Target, a fibronectin type-III domain of the human collagen alpha-1(VII) chain: ALGTLHVVQRGEHSLRLRWEPVPRAQGFLLHWQPEGGQEQSRVLGPELSSYHLDGLEPATQYRVRLSVLGPAGEGPSAEVTARTESPRV

Starting design, a 63-residue minibinder: SEEEYLKAVKKELKKKGYEIKEIKAFKEKKGYLFSVKAIKNGKPKRVWFLFRNGKISIEIFDS

Predicted complex (target, then binder):
Amino acid sequence: ALGTLHVVQRGEHSLRLRWEPVPRAQGFLLHWQPEGGQEQSRVLGPELSSYHLDGLEPATQYRVRLSVLGPAGEGPSAEVTARTESPRV
Amino acid sequence: SEEEYLKAVKKELKKKGYEIKEIKAFKEKKGYLFSVKAIKNGKPKRVWFLFRNGKISIEIFDS
């Protein structure tokens, strides 16, 4: 089962994600959506328990959701909201 | 449609030299997700196809 999705580091253009390993996962489906923007998605490898999500807009709130992929397709998910860092002056 | 996506999955994998052993299709809210068990160069692979928002994402893992 998928536990809590953590944001363990925030950058200007990135969020570093971490979750408990899922030994029987066949993959993960990651979704992220900026406030007021379009959702993007990516399939991640089953061995992963962390991910560096980059290419993000600065000073922007993102809703991030991770689902376990298994024999029946998309299964349990976890969600977190985090804001990227503001640009430096 | 699912039929069109399935045809594309099979065509792409055959083109890349995969021997398809099993395909599962999953209807998603705004697209389709396919899980494929395949063999390439004698090695088992799992291939995911995600069709969403007019885009195709393909990820291949050792299995």

The site spans several target strands and their loops. Target Val43 and Leu69 offer a hydrophobic patch near Gln26, while His31, Glu39, Ser41 and Arg42 form a polar region. Two target loops, at Gly45 and Pro46 and from Pro71 to Glu74, complete the surface, which the binder meets mainly with its own strands. All structures and binding effects described here come from computation, and none has been measured in a laboratory.

Binder Trp48 lies against target Gln26, Val43 and Leu69 and hydrogen-bonds to the Gln26 backbone. What does W48F do?

Prediction: Binding is predicted to strengthen, and this variant becomes the running best. Phe48 gives up the hydrogen bond but keeps all three packing partners and adds target Gly27. The smaller ring probably fits this patch more comfortably.

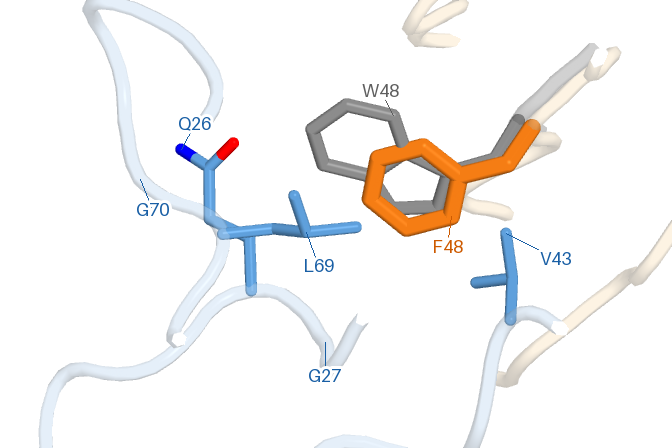
W48F near target Gln26, Gly27, Val43 and Leu69, with the old side chain gray, the new one orange and target residues blue. These views use one predicted model apiece and draw its polar contacts as dashes; the text counts only contacts that most of the models share.

Binder Lys24, on the first strand, hydrogen-bonds to the backbone of target Pro71. How does K24R compare?

Prediction: The calculation disfavors it. Arg24 keeps the positive charge but only grazes Pro71, suggesting that its broader tip cannot make the same bond here.

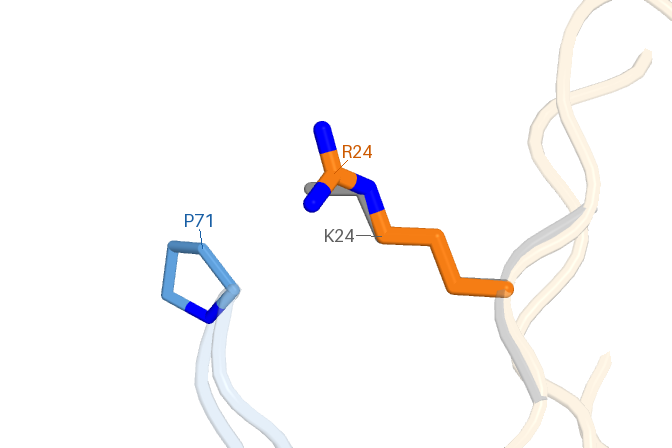
K24R beside target Pro71.

Binder Leu33 rests on target Leu69, while binder Arg52 hydrogen-bonds to target His31 and Ser41 and forms a salt bridge with Glu39. What follows from L33Y/R52T?

Prediction: By the model, this variant is far less likely to bind. No reliable pose emerges, so contacts cannot show which substitution is responsible.

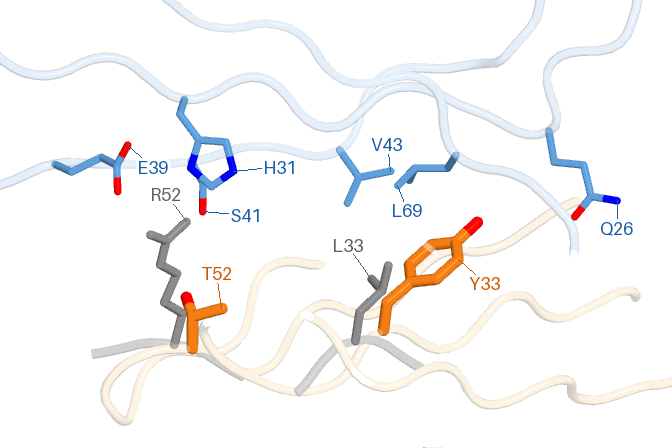
L33Y/R52T with target His31, Glu39, Ser41 and Leu69.

Binder Ala8, in the helix, has no steady target contact, Glu28 sits near the like-charged target Glu74, and Arg52 engages target His31, Glu39 and Ser41. How does A8I/E28Q/R52Q fare?

Prediction: The calculation favors it, and all three substitutions join the running best. Ile8 stays off the interface, and Gln28 lightly touches target Leu29, His31 and Glu74. Gln52 loses the salt bridge but packs against Ser41, hydrogen-bonding to its side chain and backbone. Relief of charge repulsion and a closer fit at Ser41 may both help, though their effects are not separated.

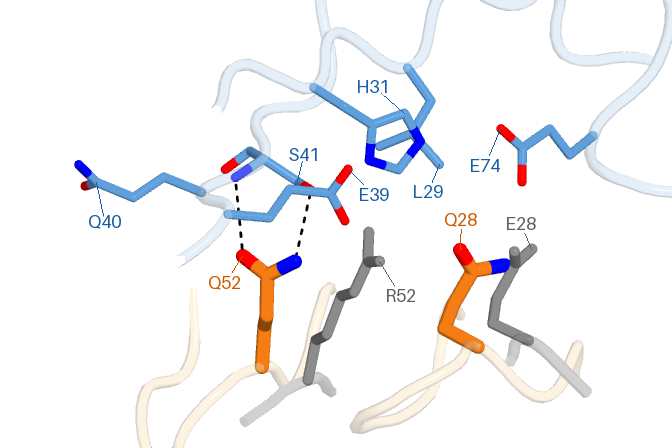
E28Q/R52Q among target Leu29, His31, Glu39, Ser41 and Glu74.

Binder Ser35 brushes target Gln26, and binder Gln52 bonds to target Ser41. Binder Glu59 forms a salt bridge with target Arg42 and lies against Val43. What is the effect of S35Y/Q52N/E59W?

Prediction: Predicted binding is much weaker. Tyr35 packs against and hydrogen-bonds to Gln26, Asn52 keeps only the side-chain bond to Ser41, and Trp59 rests on Arg42 and Val43 with no salt bridge. Despite new hydrogen bonds elsewhere, binder Arg46 and Phe48 lose their packing against Gln26, and Leu50 leaves Ser41. The large rings may disturb a fit that was already close.

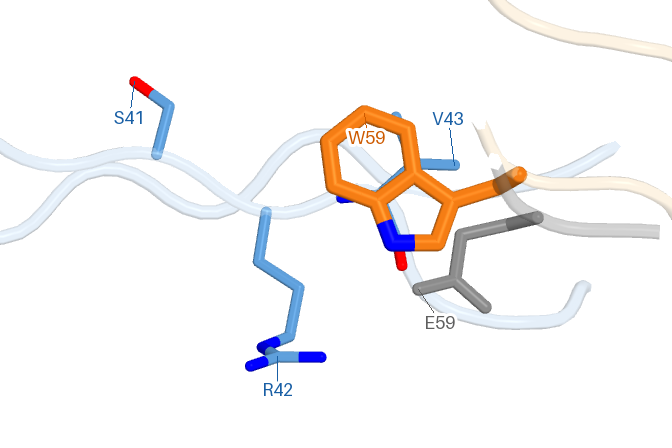
E59W beside target Ser41, Arg42 and Val43.

Binder Lys24, Gln52 and Glu59 make polar contacts with target Pro71, Ser41 and Arg42, respectively. What happens with K24E/Q52M/E59D?

Prediction: This variant is strongly disfavored by the calculation, which cannot place it with confidence. Reversing a charge, removing an amide and shortening an acid could each cost a polar contact, but the cause is unresolved.

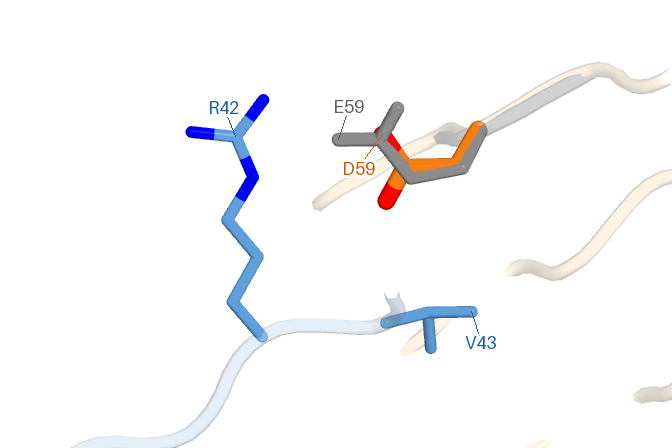
E59D near target Arg42 and Val43, with the variant laid onto the earlier design's pose.

Binder Phe26 covers target Ala72 and Gly73, and binder Glu59 pairs with target Arg42. Where does F26N/E59R lead?

Prediction: The pair is predicted to weaken binding. Asn26 hydrogen-bonds to the backbone of target Glu74 and Arg59 to that of Val43, but Arg59 also brings a positive charge close to Arg42. Binder Lys24 loses its bond to target Pro71. Repulsion and lost packing plausibly outweigh the new bonds.

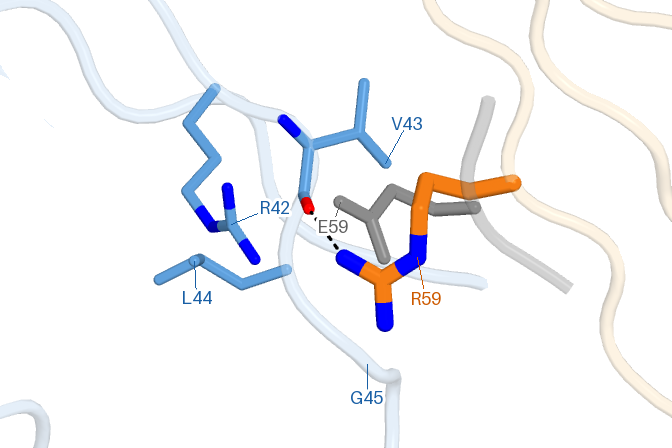
E59R with target Arg42, Val43, Leu44 and Gly45.

Binder Leu33 contacts target Leu69, and binder Arg46 both packs against and hydrogen-bonds to target Gln26. What does the model make of L33F/R46W?

Prediction: It finds binding much less likely and gives no dependable pose. The two bulky rings might crowd the interface, although there are no contacts to confirm this.

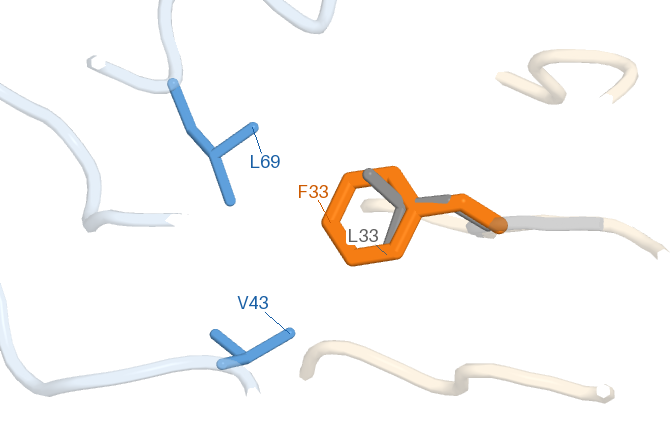
L33F near target Val43 and Leu69, with the variant superimposed on the earlier design's pose.

Binder Lys24 still bonds to the backbone of target Pro71 in the running best. What about K24F?

Prediction: Computed binding is far weaker. Phe24 only skims Pro71, and binder Arg46 stops packing against target Gln26. The ring seems to offer little in exchange for the lost hydrogen bond.

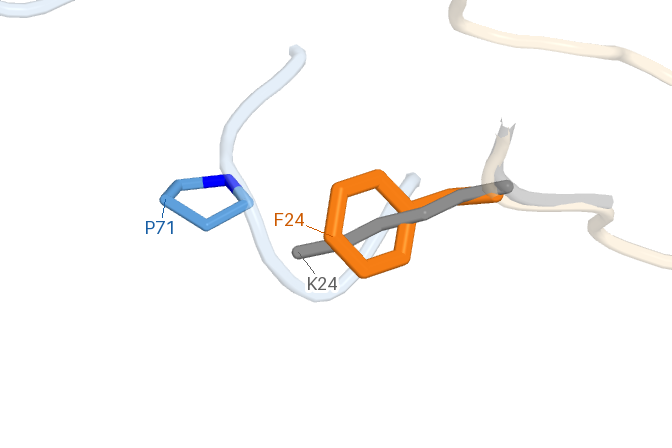
K24F next to target Pro71.

Binder Arg46 reaches from the third strand to lie against target Gln26 and hydrogen-bond with it. How does R46V fare?

Prediction: The calculation disfavors it by a wide margin. Val46 makes no steady target contact, probably because it is too short to span the gap, and its side chain cannot hydrogen-bond.

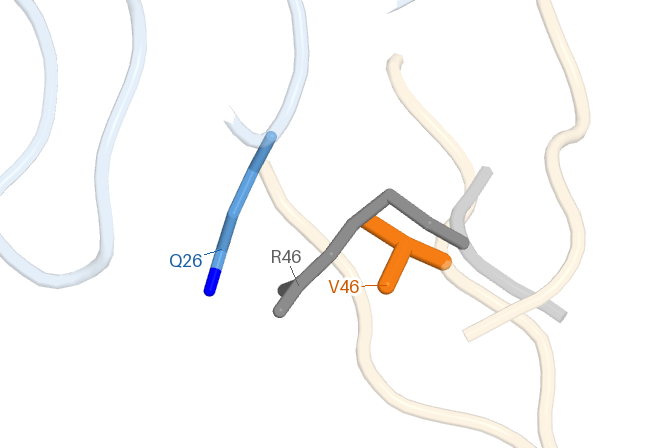
R46V beside target Gln26.

Binder Lys24 bonds to target Pro71, Leu50 rests on target Ser41, and Glu59 meets target Arg42 and Val43. What comes of K24M/L50V/E59H?

Prediction: Predicted binding is weaker. The pose shifts, with Met24 against target Gln26 and Pro71, Val50 out of steady contact, and His59 on Val43 without the salt bridge. Binder Phe26 gains target Leu69 as binder Phe48 loses it. The new packing apparently fails to repay the losses.

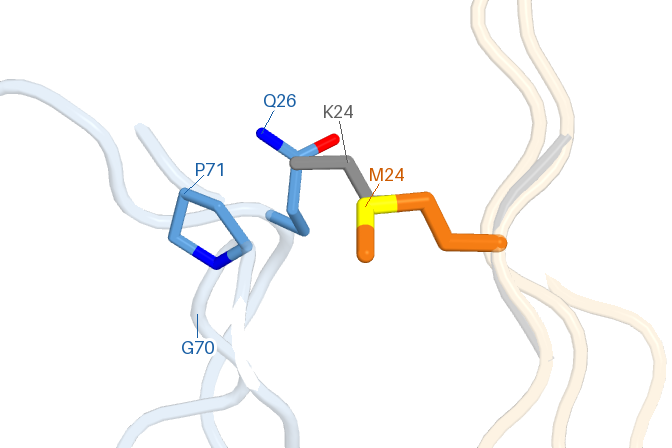
K24M near target Gln26, Gly70 and Pro71, with the old binder laid onto the new pose.

Binder Phe61, on the fourth strand, spreads across target Val43, Leu44, Gly45 and Pro46. What does F61I do?

Prediction: This single substitution is predicted to weaken binding greatly. The model settles on no trustworthy pose. Isoleucine is also hydrophobic, so the breadth and flatness of the phenyl ring are probably what suit this stretch.

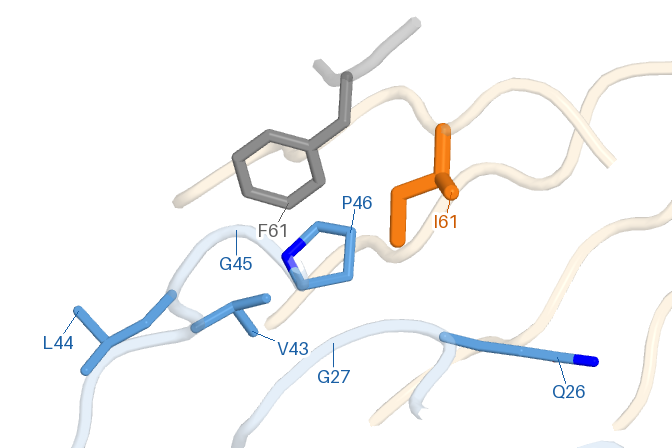
F61I with target Val43, Leu44, Gly45 and Pro46.

Binder Lys24 and Glu59 use their charged tips to engage target Pro71 and Arg42, respectively. How does K24L/E59V compare?

Prediction: The variant is much less likely to bind, by the model. Leu24 lies against Pro71, and Val59 just reaches target Val43. Binder Leu50 gains Val43, while binder Arg46 loses its packing against target Gln26. Hydrophobic contact appears a poor trade for the hydrogen bond and salt bridge together.

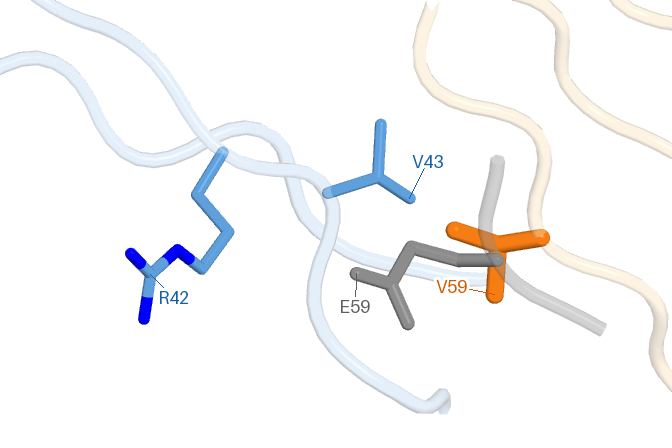
E59V beside target Arg42 and Val43.

Binder Phe26 sits on target Ala72 and Gly73, while its neighbor Lys27 has no steady target contact. What is the effect of F26M/K27P?

Prediction: Predicted binding is much stronger, making this variant the running best. Met26 lies along target Gly73 and Glu74. Binder Lys24 exchanges its Pro71 bond for packing against Ala72, binder Gln28 hydrogen-bonds to Glu74, and binder Leu33 gains target Leu29. Flexible methionine may follow the loop more closely while proline restrains the binder's backbone, but neither can be credited alone.

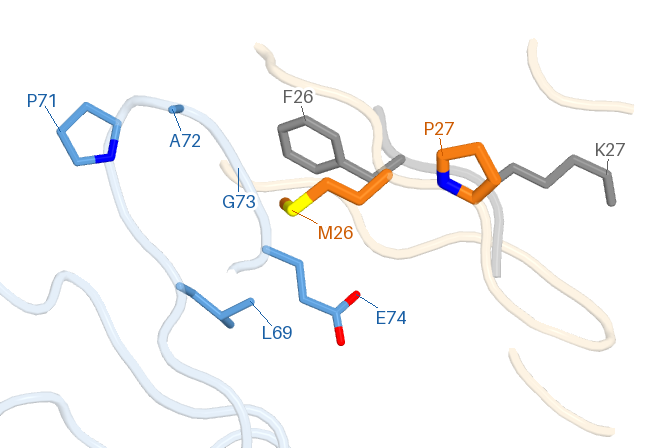
F26M/K27P near target Leu69 and the loop from Pro71 to Glu74.

Binder Lys24 now packs against target Ala72 and Gly73, Arg46 against target Gln26, and Phe61 against the target stretch from Val43 to Pro46. What happens with K24A/R46L/F61Y?

Prediction: The calculation heavily disfavors it and yields no reliable pose. Shortening two long side chains and adding a hydroxyl to the ring could each contribute, and no contacts are available to distinguish them.

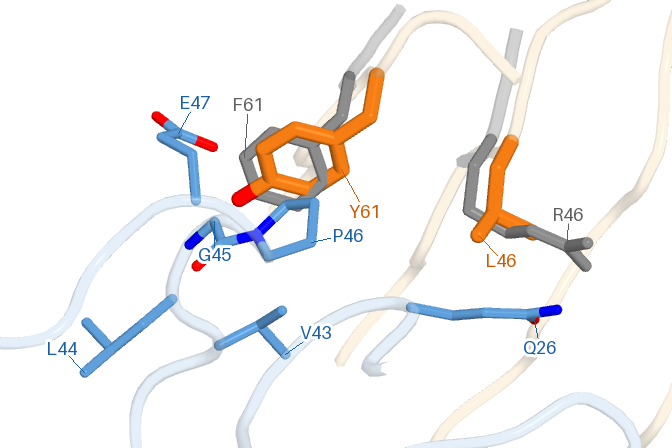
R46L/F61Y with target Gln26, Val43, Leu44, Gly45 and Pro46.

Binder Met26 touches target Gly73 and Glu74. Where does M26Y lead?

Prediction: Binding is predicted to weaken sharply. Tyr26 keeps only Gly73, and binder Lys24 moves from target Ala72 back to its Pro71 bond. This suggests that a slender, flexible chain suits the loop better than a rigid ring.

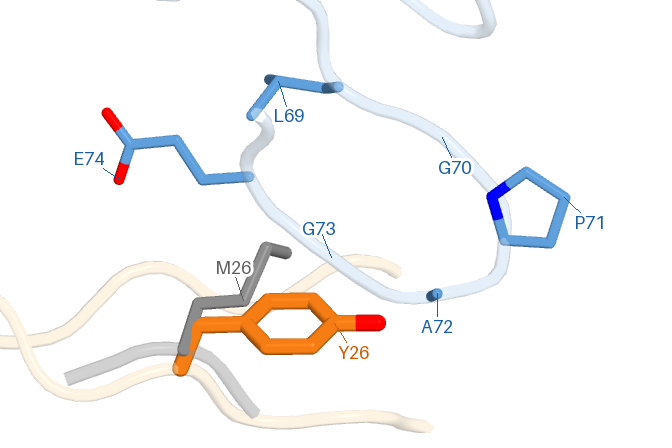
M26Y beside the target stretch from Leu69 to Glu74.

Binder Met26 lies along target Gly73 and Glu74, and binder Gln28 hydrogen-bonds to that same Glu74. What about M26T/Q28F?

Prediction: By the model, binding becomes far less likely. Thr26 only grazes the loop, and Phe28 rests on target His31 instead of bonding to Glu74. Binder Arg46 gains hydrogen bonds, but binder Glu59 loses its salt bridge and Leu33 leaves target Leu29. A looser hold on the loop may unsettle the wider interface.

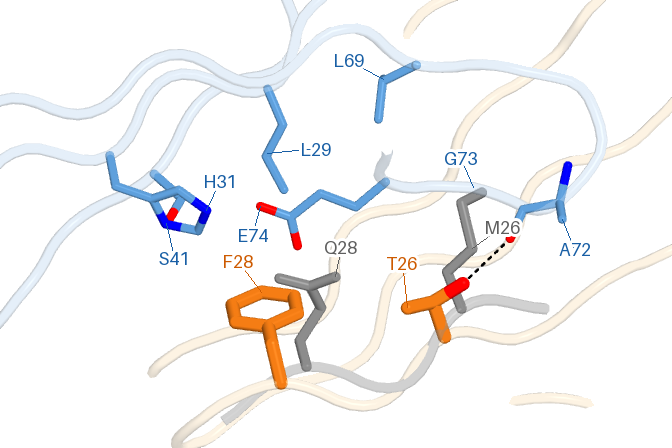
M26T/Q28F among target Leu29, His31, Gly73 and Glu74.

Binder Met26 contacts target Gly73 and Glu74. In the binder's loops, Lys30 has no steady target contact, and Asn53 hydrogen-bonds to target Gln38 and the Glu39 backbone. How does M26F/K30N/N53D fare?

Prediction: Modelled binding is much weaker. Phe26 returns to target Ala72 and Gly73, Asn30 stays off the interface, and Asp53 loses the hydrogen bonds, scarcely touching Glu39. Both the restored ring and an acid placed near Glu39 are plausible causes.

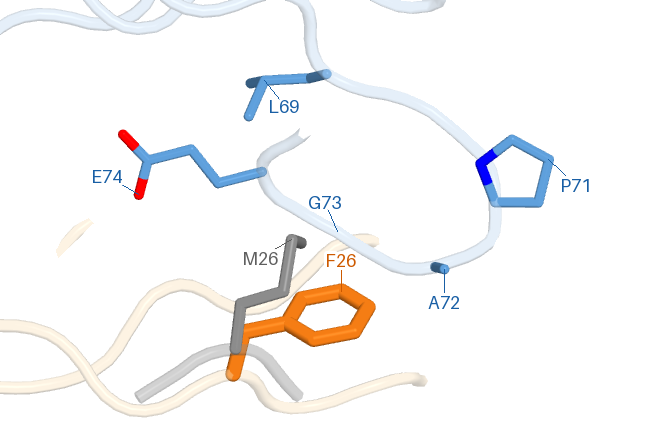
M26F near target Pro71, Ala72, Gly73 and Glu74.

Binder Lys24 rests on target Ala72 and Gly73. What does K24I do?

Prediction: Predicted binding is essentially unchanged, and the running best keeps Lys24. Ile24 lightly touches target Pro71, Ala72 and Gly73, and binder Arg46 loses its packing against target Gln26. Position 24 may matter less now that lysine no longer bonds to Pro71, though the contacts do not explain why the lost packing is tolerated.

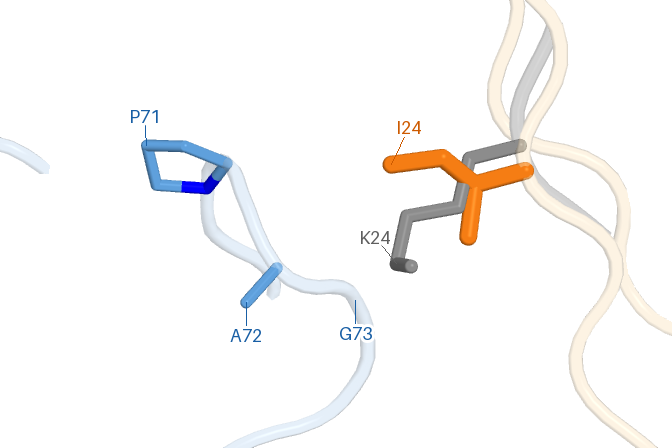
K24I beside target Pro71, Ala72 and Gly73.

The best design overall carries A8I/F26M/K27P/E28Q/W48F/R52Q. Its predicted binding is far stronger than that of the starting design, and its interface is modelled with confidence.

Final design: SEEEYLKIVKKELKKKGYEIKEIKAMPQKKGYLFSVKAIKNGKPKRVFFLFQNGKISIEIFDS

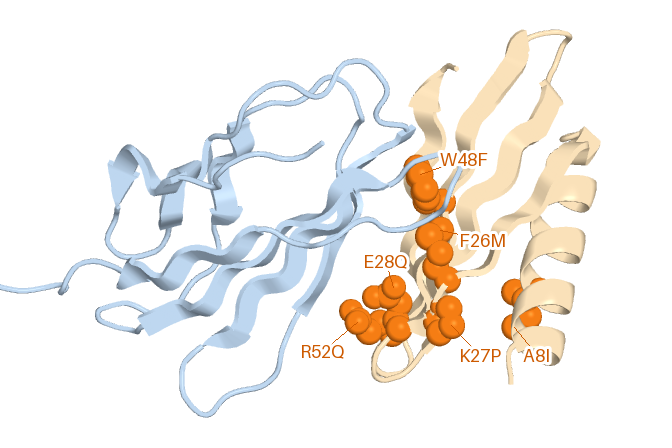
The whole final complex, with the target pale blue, the binder pale orange and side chains that differ from the start as orange spheres.

The predictions favor a binder with two phenyl rings at the interface: Phe48 over target Gln26, Gly27, Val43 and Leu69, and Phe61 along target Val43 to Pro46. Tryptophan at 48 does worse, and isoleucine at 61 much worse. Binder Leu33 adds packing against target Leu29 and Leu69, as Leu50 does against target Ser41. At binder position 46, long, polar arginine reaches target Gln26 where valine cannot. Against target Gly73 and Glu74, the model prefers flexible methionine at 26, tested only with Pro27 beside it.

Around this packing, the calculation favors neutral amides on the binder: Gln28 for target Glu74, Gln52 for target Ser41, and Asn53 for target Gln38 and Glu39. It also retains binder Glu59 opposite target Arg42. These polar preferences come from combined substitutions, so each is less certain alone. Lysine remains a sound choice at binder position 24, where arginine and phenylalanine are disfavored in earlier designs and isoleucine is tolerated in the final one.

The predictions argue against placing like charges near target Glu39, Arg42 or Glu74, and against shortening side chains that must reach the target. Every variant that introduces an aromatic ring at binder position 24, 26, 28, 33, 35, 46 or 59 is also disfavored, even when it creates new contacts.